# Mutations in a minibinder against a Pseudomonas NIPSNAP family protein

The target is a NIPSNAP family containing protein from Pseudomonas.

Target sequence: MAGLKTTLLAFHLMTFAGLFMPSLTAHASPVETTVPAKKQDAVYQLRIYEIFETNKAAFHERFRDHAMRIMTRYGFDIIALWETKTDQRTEFVYLIKWPDANVMRQGWEKLMADQEWSAIKAKSAAEHGAMVGEIQEKVMTLTDYSLIPTGLPRP

Starting binder sequence: MSFFSNGESLKEVIKELKEDLEDLEHLFELADSGEAKKMLLYMLPEFREEVESLWEEVKDMDEDDPEIKKAKKEIKEIKTKLYVLMEDVKDMA

All structures and binding outcomes here are computed predictions, not experimental measurements.

## 1. E50->R and E87->T

With E50->R and E87->T, the design scores below the starting binder, which remains the running best. In helix 3, T87 still rests against target V132 but loses the salt bridge that E87 makes to target R62. In helix 2, position 50 gives up only a marginal contact with target L4. The lost charge pair is the likelier cause, although neither mutation is tested alone.

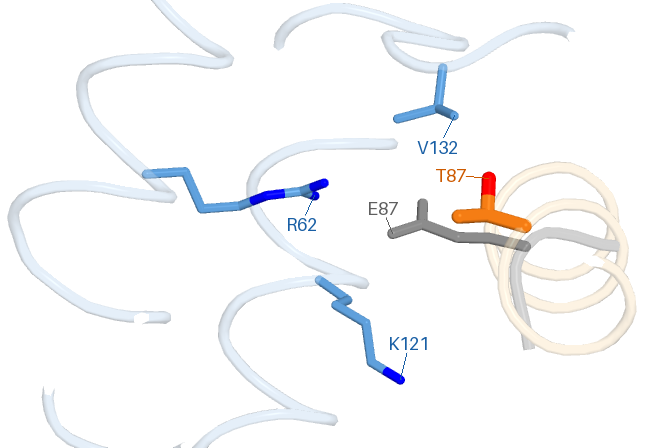
E87->T near target R62, K121 and V132, with the old side chain in gray, the new one in orange and target residues in blue. Dashes in these pictures mark polar contacts in a single prediction; some don't hold up in repeat predictions, and the text doesn't count them.

## 2. D91->T

The mutation D91->T raises computed binding, and this design becomes the running best. At the end of helix 3, T91 keeps the backbone hydrogen bond to target R47 and the packing against target W108. It gives up the aspartate's salt bridge to R47, hydrogen bond to target Y49 and contact with target M112. Binder M92 now meets both W108 and M112, while binder A93 leaves W108. Better nonpolar packing may outweigh the lost polar bonds.

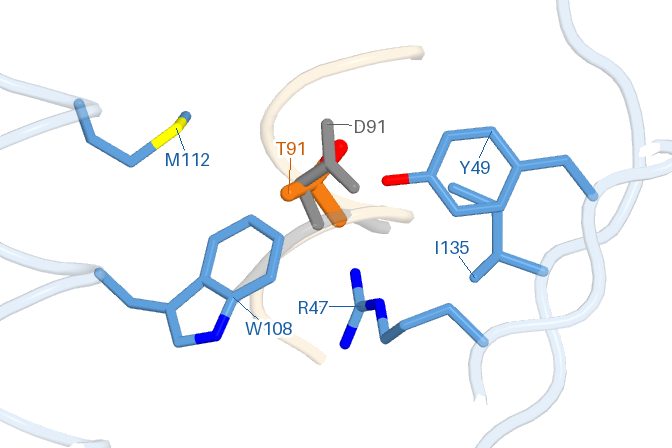
D91->T with target R47, Y49, W108, M112 and I135.

## 3. D88->T and K90->L

Combining D88->T and K90->L in helix 3 gives a design that ranks far worse than the running best. T88 trades a salt bridge with target K121 for a hydrogen bond and loses target M112. L90 still lies against target G133 and I135, but lacks the lysine's hydrogen bonding to the backbone of target V132 and G133. Either mutation could be responsible.

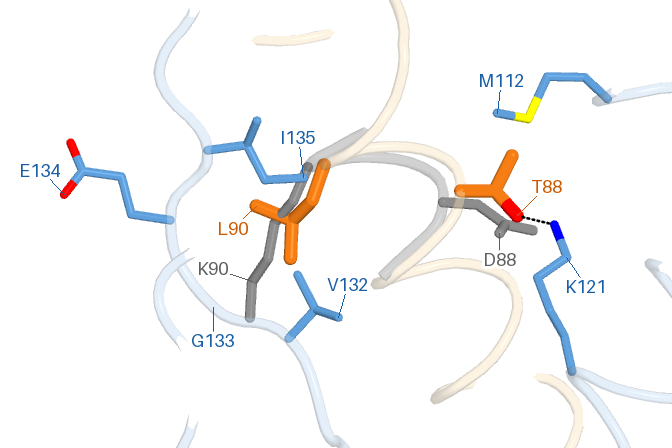
K90->L and D88->T with target M112, K121, V132, G133, E134 and I135.

## 4. D88->Q and K90->D

When D88->Q is paired with K90->D, predicted affinity falls far below that of the running best. Q88 has only a backbone hydrogen bond with target K121. D90 keeps target I135 and forms a backbone hydrogen bond with target R47, but loses target V132 and G133. The binder shifts, and its T80 leaves target A122 and A126. Removing the charge at position 88 may be costly, though the charge reversal at 90 confounds the comparison.

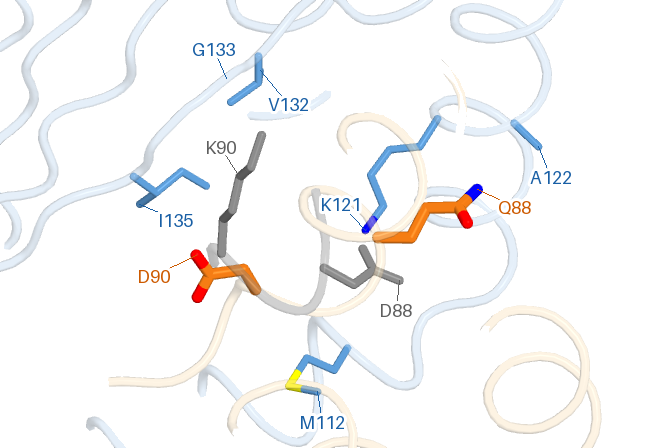
K90->D and D88->Q with target M112, K121, A122, V132, G133 and I135.

## 5. L24->W and L27->S

The helix 1 mutations L24->W and L27->S leave computed binding about level with the running best and are not kept. Position 24 moves from target L8 to F11, while the small S27 loses target F11 and H12 and only grazes target F16. The binder repositions, and its M43 and F47 lose their contacts. This hydrophobic stretch of the target seems to accept more than one arrangement.

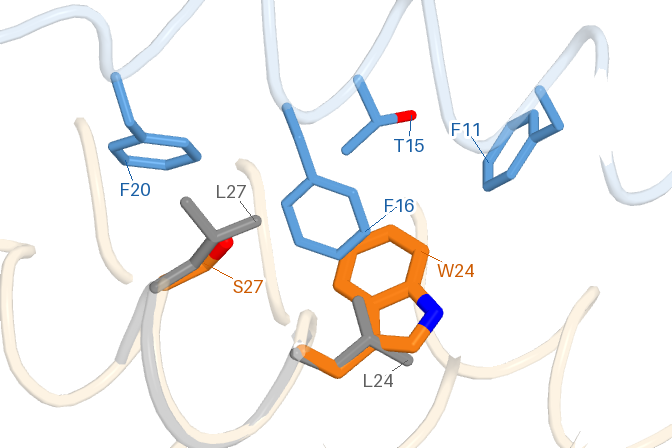
L27->S and L24->W with target F11, T15, F16 and F20, the old binder overlaid on the new pose.

## 6. M92->Y

With M92->Y in the C-terminal loop, the design ranks worse than the running best. Tyrosine contacts target W108 and M112 just as methionine does, and binder T91 gains a contact with M112. The contacts do not explain the drop; a flexible side chain may simply fit here better than a rigid ring.

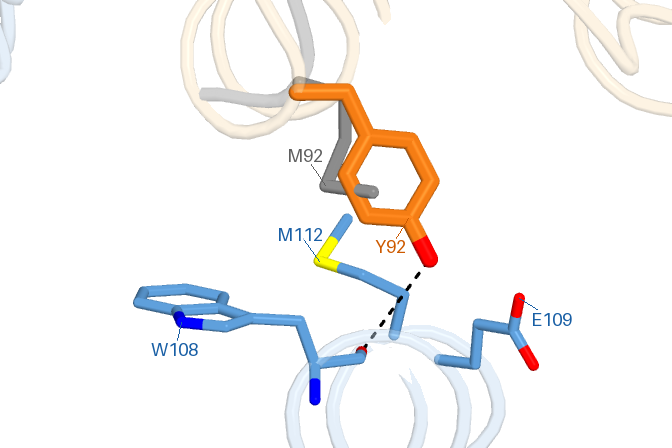
M92->Y with target W108, E109 and M112.

## 7. G34->K and K90->A

On introducing G34->K and K90->A, predicted affinity rises, and both join D91->T in the running best. In helix 2, K34 forms a salt bridge with target E137, where glycine has no lasting contact. A90 retains target I135 but loses the hydrogen bonding to the target backbone. The new charge pair plausibly helps, but its effect is not isolated. K90 is dispensable here, which points to D88 as the more important loss in designs 3 and 4.

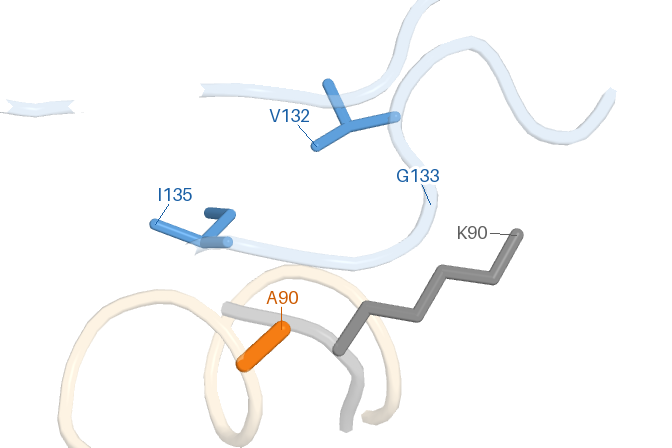
K90->A with target V132, G133 and I135.

## 8. A90->S and T91->G

With A90->S and T91->G, computed binding goes down and the running best stands. S90 adds a hydrogen bond to the backbone of target G133. G91 keeps its backbone bond to target R47 but has no side chain to set against target W108. The binder moves, separating its M92 from target W108 and M112 and its K34 from target E137. Glycine may loosen the helix end, although the serine could also contribute.

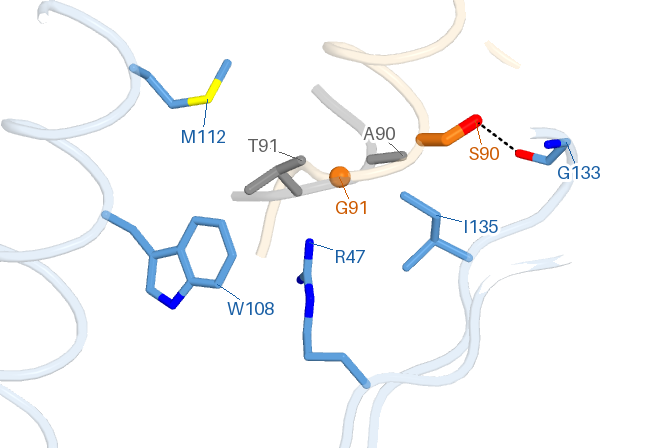
T91->G and A90->S with target R47, W108, M112, G133 and I135.

## 9. L27->R and E50->D

The design carrying L27->R and E50->D scores about the same as the running best and is set aside. Neither leucine nor arginine at position 27 holds a stable target contact, and D50 loses only a faint one with target L4. The pose changes, but both positions appear peripheral.

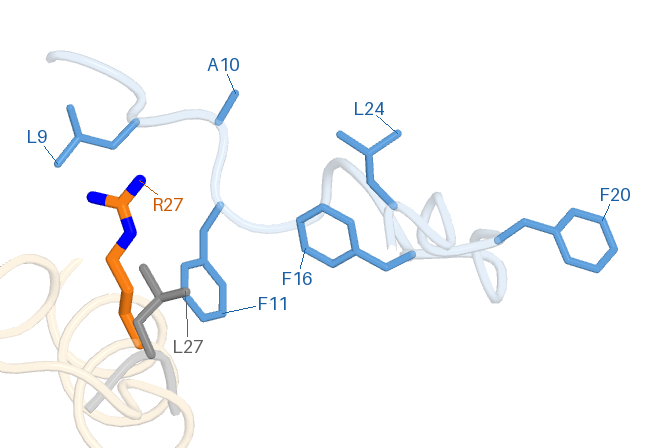
L27->R with target L9, A10, F11, F16, F20 and L24.

## 10. L27->G and E57->K

After L27->G and E57->K, predicted affinity is essentially unchanged, and the running best is retained. G27 brushes target F11 and H12, while K57 in helix 2 loses a slight contact with target M1. In the shifted pose, binder L30 meets target F16 and binder M39 meets target M14, with no evident net benefit.

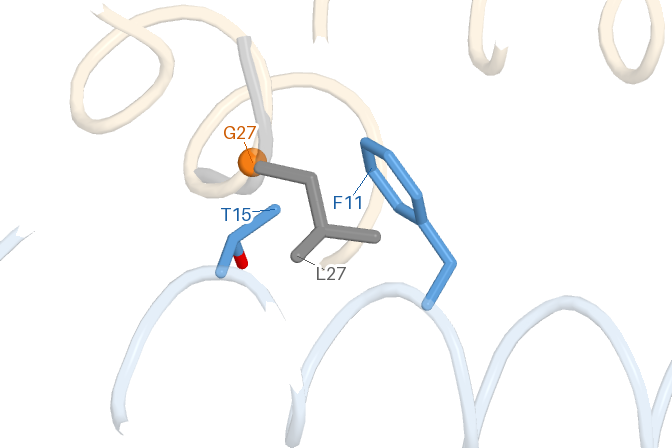
L27->G with target F11 and T15, the old binder overlaid on the new pose.

## 11. N6->E

N6->E, in the N-terminal loop, ranks alongside the running best and is not carried forward. The asparagine has no persistent partner, and the glutamate only just reaches target A2. Although the binder shifts, the new charge forms no salt bridge, which may explain the flat result.

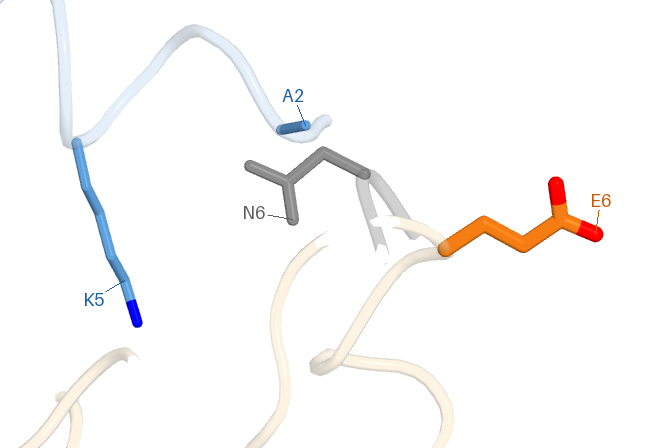
N6->E with target A2 and K5.

## 12. A36->H

A36->H in helix 2 makes no appreciable difference to computed binding, so the running best stays. Neither side chain engages the target steadily, consistent with a position that contributes little to the interface.

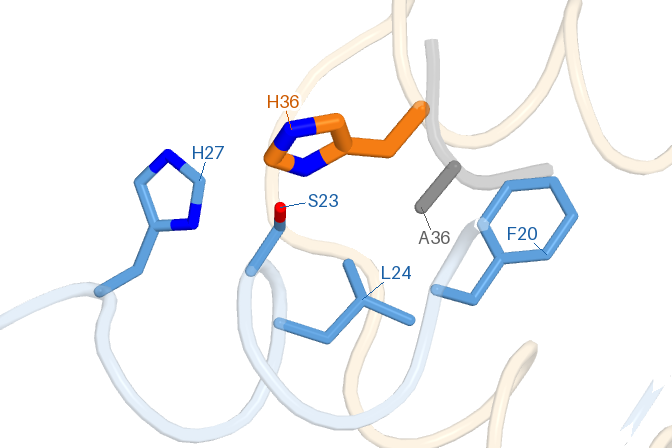
A36->H with target F20, S23, L24 and H27.

## 13. T80->N and M92->F

Together, T80->N and M92->F score below the running best. In helix 3, N80 keeps target A125 and A126, but both it and binder V84 lose target A122 as the pose moves. F92 still contacts target W108 and M112, and new packing by binder L24, L27 and T91 does not compensate. The result agrees with design 6 in disfavoring a ring at 92, but losing the threonine methyl group beside the target's alanines could matter too.

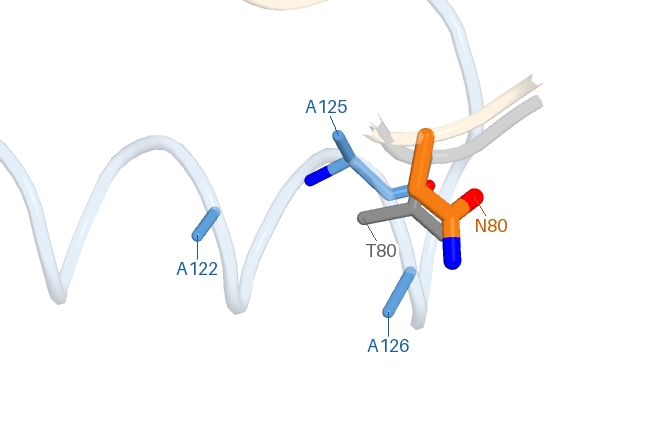
T80->N with target A122, A125 and A126.

## 14. F3->A and S33->T

With the loop mutations F3->A and S33->T, predicted affinity holds roughly steady, and neither enters the running best. A3 loses a glancing contact with target M1, and position 33 has no consistent partner before or after. The binder settles differently, but little seems to depend on either side chain.

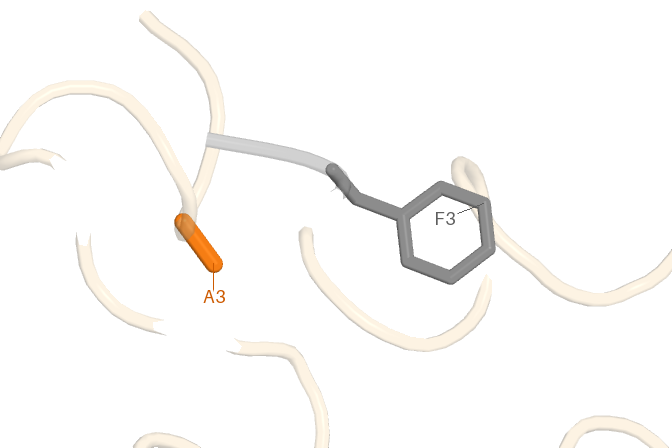
F3->A, with the old binder overlaid on the new pose and no target residue near enough to draw.

## 15. V89->T

V89->T scores on a par with the running best and is not adopted. Although it sits between interface residues in helix 3, position 89 makes no sustained target contact in either form, which probably explains why a polar residue of similar size is tolerated.

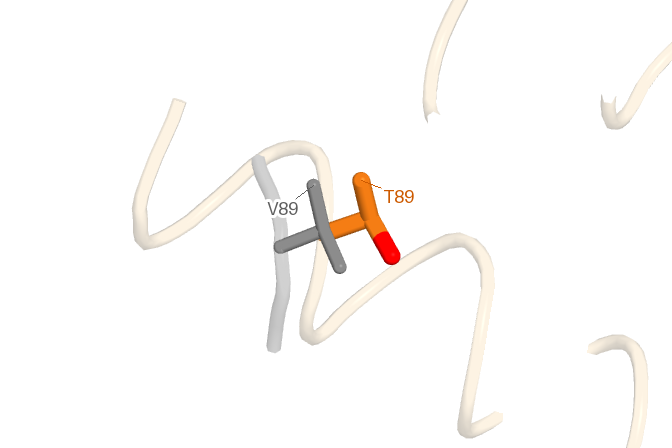
V89->T, with no target residue near enough to draw.

## Resulting design and target preferences

The best design overall carries G34->K, K90->A and D91->T. It ranks far better than the starting binder, and its interface is predicted with confidence.

Final binder sequence: MSFFSNGESLKEVIKELKEDLEDLEHLFELADSKEAKKMLLYMLPEFREEVESLWEEVKDMDEDDPEIKKAKKEIKEIKTKLYVLMEDVATMA

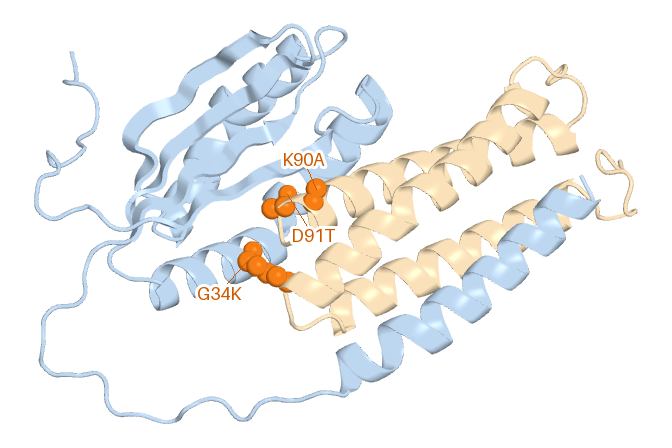
The whole final complex, with the target in pale blue, the binder in pale orange and side chains that differ from the start as orange spheres.

The predictions favor an interface carried mainly by binder helix 3 and its tail. Binder T80, Y83 and V84 supply largely nonpolar packing against the alanine-rich target stretch from K121 to A130. Acidic residues at binder positions 87 and 88 pair with target R62 and K121. Every design that removes either charge ranks worse, though always alongside another mutation.

Near the binder's C-terminus, the predictions favor threonine over aspartate at 91, against target R47 and W108, and methionine at 92, against target W108 and M112. Alanine at 90, beside target I135, and lysine at 34, opposite target E137, are favored as a pair. Binder D23 hydrogen bonds to target H12, but its importance is untested.

The mutations tried in helix 1 and at peripheral positions bring no computed gain. The predictions argue against neutralizing binder E87 or D88, placing glycine at 91 or putting an aromatic ring at 92, although among these only tyrosine at 92 is tested on its own.